A histidine in a protruding loop, just after a proline and a leucine, marks this site on a Rieske domain-containing protein from Ignavibacteriota. In Rieske proteins, such a histidine typically helps hold an iron-sulfur cluster.

Target sequence: MKLCRDELLKENEGKRFLIDDIEVALFKVGGEIYALGNICPHQHSALIYEGFIEEGCVICPLHGWKFQLKDGIMPSGNRGLASYQVKVADGDVYVKILKKEMNW

Starting binder, a 91-residue minibinder: QHYREVYGIKLEERIDENGKTVVMVSVRTKENPDGMMFMSAREKKDENGKTIMEMIVQDNNGKILRYRFPKTPDYLEEIRKIAEEFLKSIQ

The predicted pose of the binder on its target:
Amino acid sequence: MKLCRDELLKENEGKRFLIDDIEVALFKVGGEIYALGNICPHQHSALIYEGFIEEGCVICPLHGWKFQLKDGIMPSGNRGLASYQVKVADGDVYVKILKKEMNW
Amino acid sequence: QHYREVYGIKLEERIDENGKTVVMVSVRTKENPDGMMFMSAREKKDENGKTIMEMIVQDNNGKILRYRFPKTPDYLEEIRKIAEEFLKSIQ
């Protein structure tokens, strides 16, 4: 799914998207673009996009939980946030959201 | 007289990857005796380019509250005051 122009993402800053009821946070860090779930699992707040960037991680601004940008995993090894595949083509940012198979 | 003692509130100041001040606020409570972060403040520019601090907290209903104030030399004391007042309000 196309989300935005690459140039709209500011370095070390997150941007919030809602895709089919999925809260997604997009980050540009070191020119690389990462897509993570935007809901912090601690209190289910949609605030990861406002997180602080530190050493390849995003830190939840309410509770300080730390998640790796590359895969959403907490440094303790526990899985913390969903992580989505990102493609950039012709200055457009695409994120792959896995669709649930439905009979409907 | 030392108000920095303790409702179990600890302020930790850092500089983010953009060179902006971040203050993490950790709170010790009966439920969290080792302390946990409950709120934070971040240096920002307002719409006129003035340097401010924006503090965020989450209330009992999950609503995010935001407090904005100028980044004066006493900004850490203002953060502590806001944190103390907020924690009293959710007792």

The binder lays a sheet of strands against the target's P61–L62–H63 loop and nearby F52, while one of its loops reaches the target's N12. All structures and binding effects here are computed, and only experiments could confirm them. Each trial makes one edit to the baseline, the best design so far.

## Trial 1: Q58→E

The binder's Q58, on strand 4, rests against the target's L62. Does Q58→E reduce the predicted affinity? No, it seems steady, so the baseline stays.

The glutamate keeps L62, touches the target's Q43 and hydrogen-bonds to its H63, while the binder's M37 loses the target's P61. The cost of taking a charge partly out of water may offset the new bond.

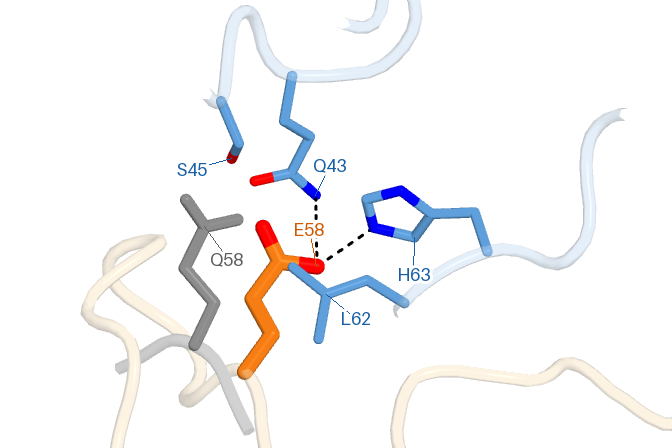
Q58→E beside the target's Q43, S45, L62 and H63, with the old side chain gray, the new one orange and target residues blue. Here and below, any dashes link polar atoms that lie close in one sampled model; the description keeps to bonds found in a majority of the models.

## Trial 2: I64→V

On strand 5, the binder's I64 meets the target's L47. Would I64→V weaken or strengthen the modelled grip? Neither: it is essentially unchanged, and isoleucine remains.

Valine is one carbon smaller but still reaches L47, which suggests that either branched hydrophobic side chain serves.

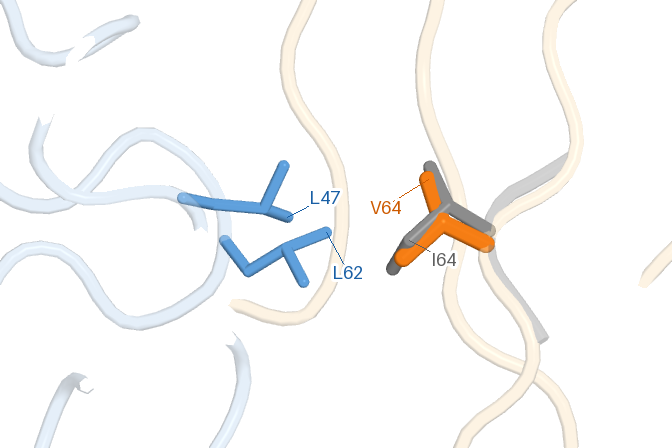
I64→V with the target's L47 and L62.

## Trial 3: V57→A

The binder's V57, on strand 4, only grazes the target's L62. Is predicted binding impaired by V57→A? Not at all; it is greatly enhanced, and this design becomes the baseline.

Alanine hardly touches L62 either, but the binder's neighboring I56 gains the target's L47, while its M37 lets go of L62. The benefit is probably indirect: a smaller side chain may let the sheet settle better against the target.

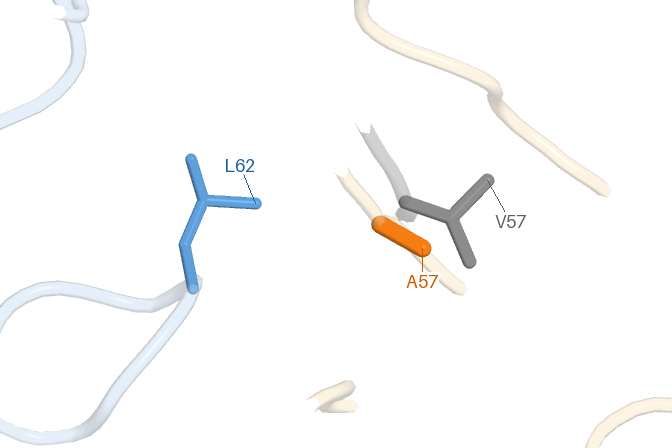
V57→A near the target's L62.

## Trial 4: F38→E

The binder's F38, on strand 3, makes only glancing contact with the target's L62 and H63. Does F38→E reduce the computed affinity? Yes, it does, so phenylalanine stays.

Glutamate is just as peripheral. The binder's M37 regains L62, but its I56 loses the target's L47. The aromatic ring may support the binder's own fold in a way that a charged group cannot.

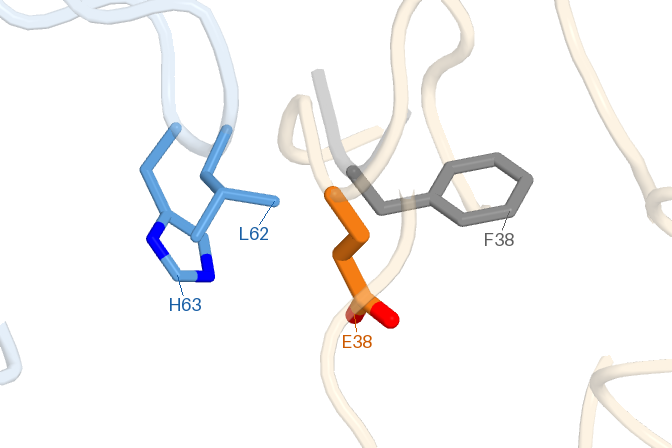
F38→E near the target's L62 and H63.

## Trial 5: E17→P

In a binder loop, E17 lies against the target's N12. In what direction, if any, would E17→P move predicted binding? Upward, and the edit joins A57 in the baseline.

Proline contacts both N12 and the target's I53. The binder's N18 also settles against N12, and its M24 against the target's I59. The proline ring likely stiffens the loop while giving I53 a nonpolar partner.

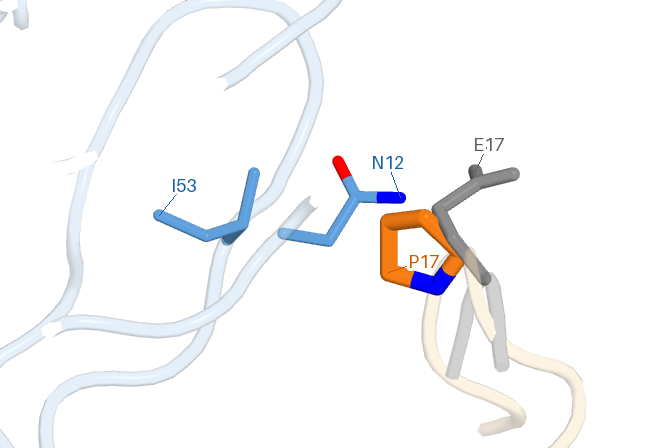
E17→P with the target's N12 and I53.

## Trial 6: M37→S

The binder's M37, on strand 3, spans the target's P61, H63 and G64. Does M37→S lower the expected affinity? Yes, it seems to fall, and the edit is dropped.

Serine reaches only H63. The binder's F38 gains a backbone hydrogen bond to the target's L62, but its I56 loses L62, and its M24 shifts from the target's I59 to F52. A short polar side chain apparently cannot cover this loop as methionine does.

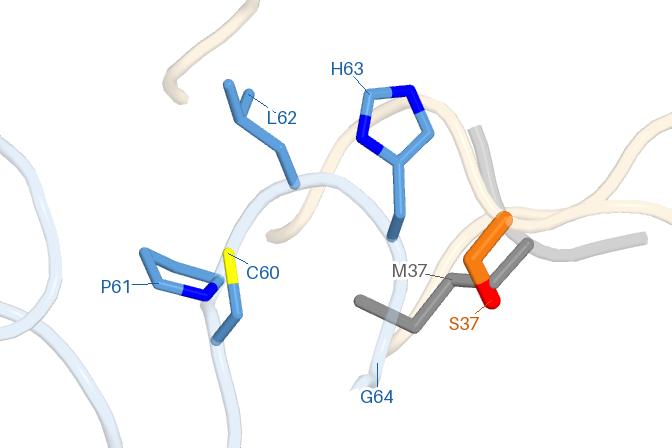
M37→S against the target's loop from C60 to G64.

## Trial 7: A57→R

The binder's A57 sits at the fringe of the target's L62. Does A57→R loosen or tighten the predicted grip? It loosens it, so alanine stays.

Arginine adds no real target contact, and the binder's I56 loses the target's L47. That contact is also missing with valine here, so extra bulk may be displacing the strand.

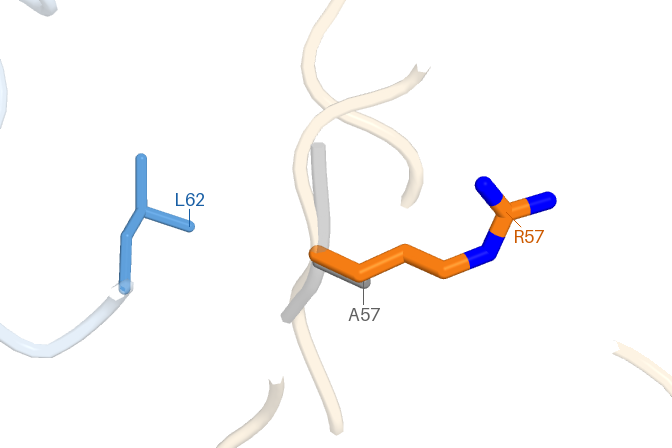
A57→R near the target's L62.

## Trial 8: M37→H

The binder's M37 covers the target's P61, H63 and G64. Is modelled binding impaired by M37→H? Yes, it is, and the baseline holds.

Like serine, histidine keeps only H63, and the binder's M24 again trades the target's I59 for F52. Since a larger polar residue also falls short, methionine's flexible, nonpolar reach probably matters more than size alone.

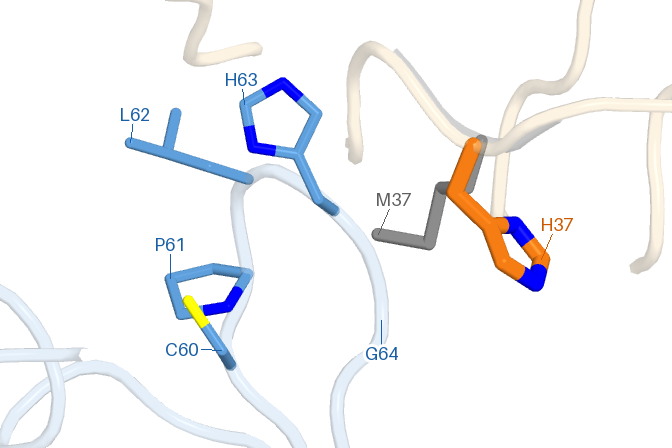
M37→H against the target's loop from C60 to G64.

## Trial 9: A57→Q

The binder's A57 scarcely meets the target's L62. Does A57→Q reduce the predicted affinity? Yes, and sharply, so the edit is set aside.

Glutamine itself stays marginal, but the binder's I56 loses the target's L47, P61 and L62. The binder's M39 gains a backbone hydrogen bond to L62, which seems poor compensation for that lost hydrophobic packing.

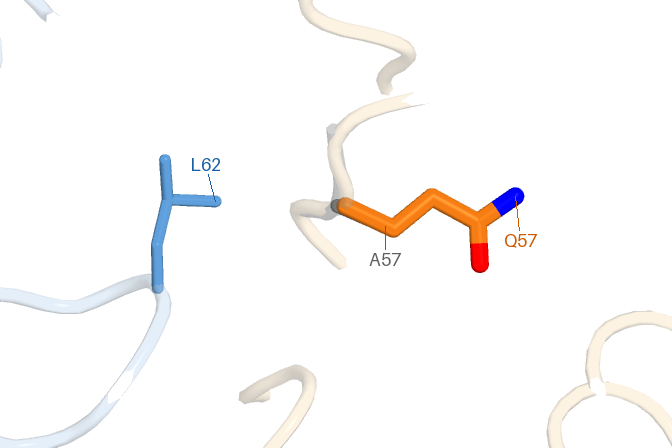
A57→Q near the target's L62.

## Trial 10: A57→N

Which way, if any, would A57→N move computed binding, given that the binder's alanine only brushes the target's L62? Downward, so A57 is retained.

Asparagine brushes L62 too, and no other contact changes, so the contacts do not explain the drop. Every larger residue tried here trails alanine, hinting at limited room within the binder.

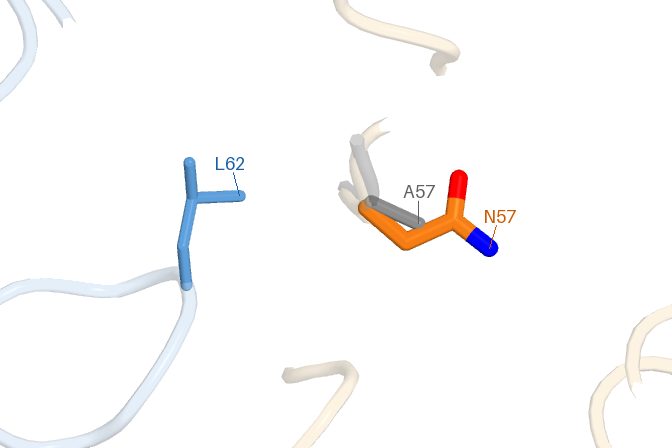
A57→N near the target's L62.

## Trial 11: Q58→F

The binder's Q58 leans on the target's L62. Does Q58→F lessen the predicted affinity? Yes, it seems to decrease greatly, and glutamine stays.

The ring keeps L62 and adds the target's Q43 and S45. Elsewhere, packing disappears between the binder's N18, M24 and I56 and the target's N12, I59 and L47, respectively. A bulky ring at this polar edge may lever the binder out of position.

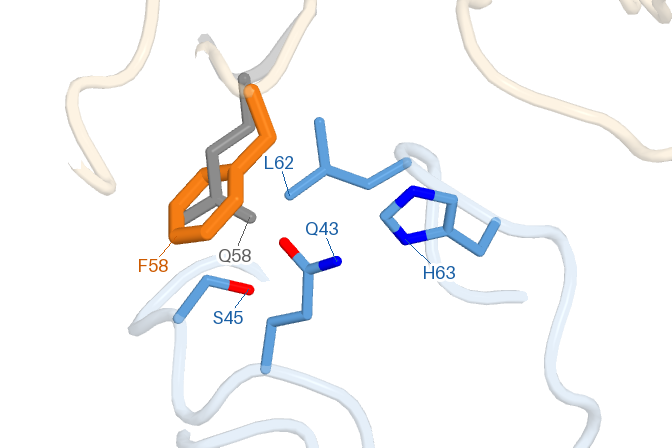
Q58→F with the target's Q43, S45, L62 and H63.

## Trial 12: E54→K

The binder's E54, on strand 4, lies near the like-charged E50 of the target. Would E54→K weaken or strengthen the expected grip? Neither; it is about the same, and the baseline is kept.

Lysine removes the like-charge pairing but finds no lasting partner on the target. Water may already screen the repulsion, leaving little to gain.

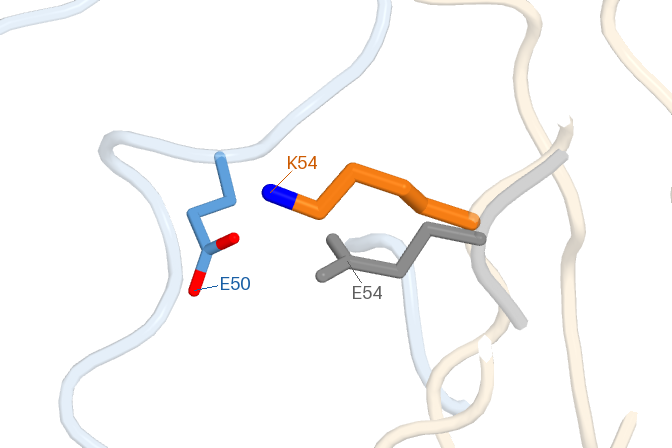
E54→K near the target's E50.

## Trial 13: R42→N

On strand 3, the binder's R42 hydrogen-bonds to the backbone of the target's E50 and G51 and lies against F52. Is predicted binding impaired by R42→N? Yes, so arginine remains.

Asparagine holds none of these contacts, probably because it is too short. The interface rearranges: among other shifts, the binder's K44 forms a salt bridge with E50, while its S40 loses F52 and its I56 loses the target's L47. The new pairing apparently cannot replace arginine's combined bonding and packing.

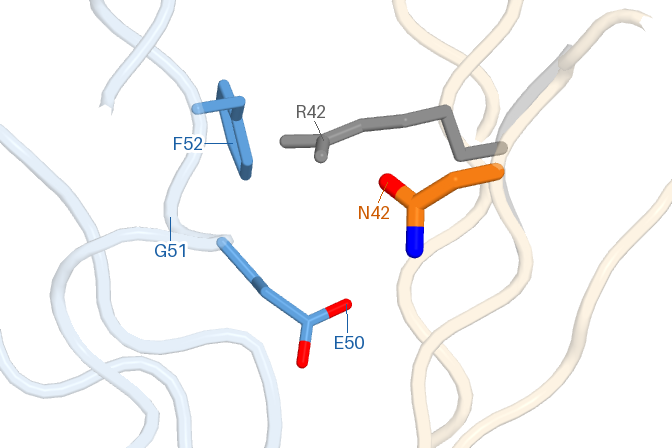
R42→N with the target's E50, G51 and F52.

## Trial 14: Q58→N

The binder's Q58 contacts the target's L62. Does Q58→N reduce the modelled affinity? No, it leaves it about as is, and the baseline stands.

Asparagine keeps L62 and hydrogen-bonds to the target's Q43. As with glutamate, a modest polar side chain seems to fit, though an extra hydrogen bond brings no clear gain.

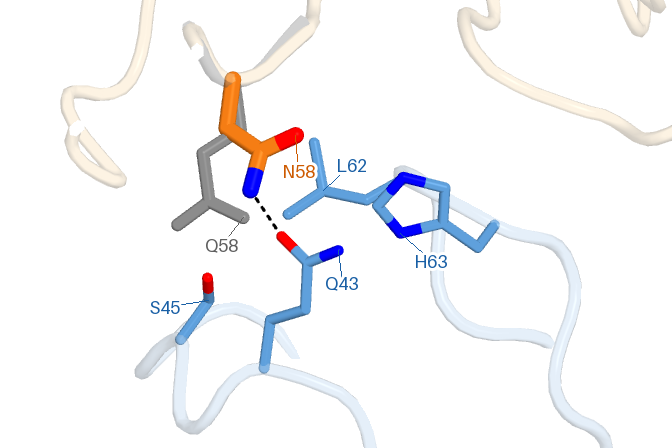
Q58→N with the target's Q43, S45, L62 and H63.

## Trial 15: S40→I

The binder's S40, on strand 3, nestles against the target's F52 and P61 and hydrogen-bonds to the P61 backbone. In what direction, if any, would S40→I move predicted binding? Downward, so serine stays.

Isoleucine touches both residues but has no hydroxyl to make the bond. The binder's M37 also loses the target's P61 and G64, and its M24 moves from the target's I59 to F52. Despite its hydrophobic neighbors, this spot seems to suit a small hydrogen-bond donor.

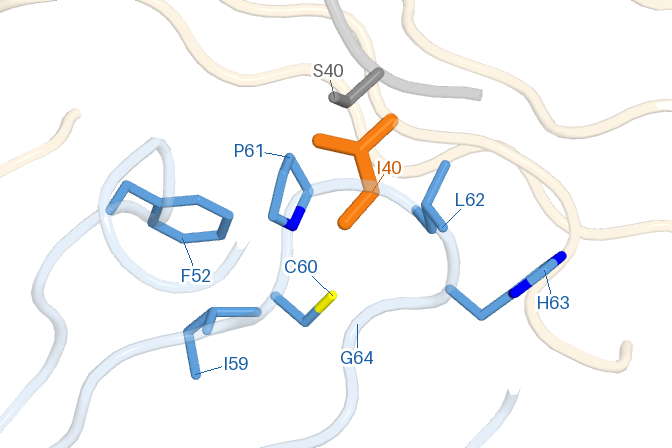
S40→I with the target's F52 and residues I59 to G64.

## Trial 16: P17→N

The binder's P17 sits against the target's N12 and I53. Does P17→N reduce the computed affinity? Yes, it seems to fall steeply, and proline is kept.

Asparagine retains N12 but misses I53, as glutamate does in trial 5. Both results suggest that proline's rigidity and nonpolar surface suit this position.

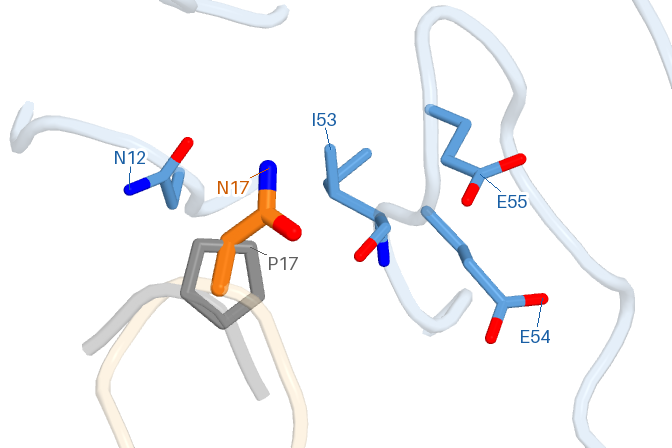
P17→N with the target's N12, I53, E54 and E55.

## What this target wants

The best design carries V57→A and E17→P. It is predicted to bind far better than the start, with a confidently modelled interface.

Final sequence: QHYREVYGIKLEERIDPNGKTVVMVSVRTKENPDGMMFMSAREKKDENGKTIMEMIAQDNNGKILRYRFPKTPDYLEEIRKIAEEFLKSIQ

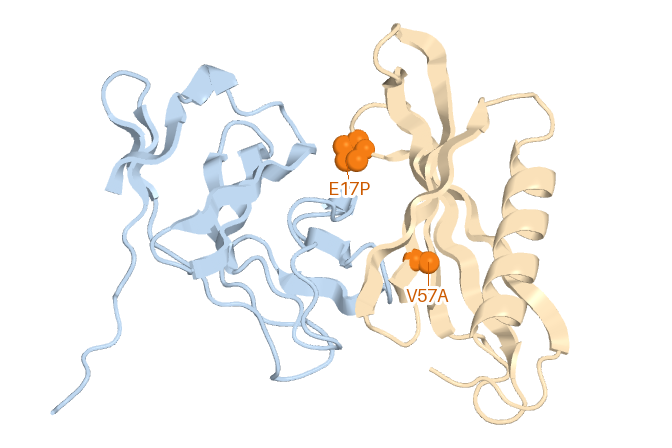
The whole final complex, with the target pale blue, the binder pale orange and the side chains changed by V57→A and E17→P as orange spheres.

The predictions favor nonpolar cover for the target's loop and its surroundings: the binder's M37 across P61, H63 and G64, and its I56 against L47, P61 and L62. Next to I56, they favor alanine at 57, and in the binder's loop, proline at 17 facing the target's N12 and I53. They also favor polar groups that reach the target's backbone, a small serine at binder position 40 and a long arginine at 42, both also resting on the target's F52.

The binder has some latitude elsewhere: glutamine, glutamate or asparagine at 58, isoleucine or valine at 64, and either charge at 54. The models argue against bulk at 40, 57 or 58, polar replacements at 17 or 37, shortening R42, and an acid in place of F38. Above all, they favor edits that preserve packing across the whole sheet over those that simply add a local contact.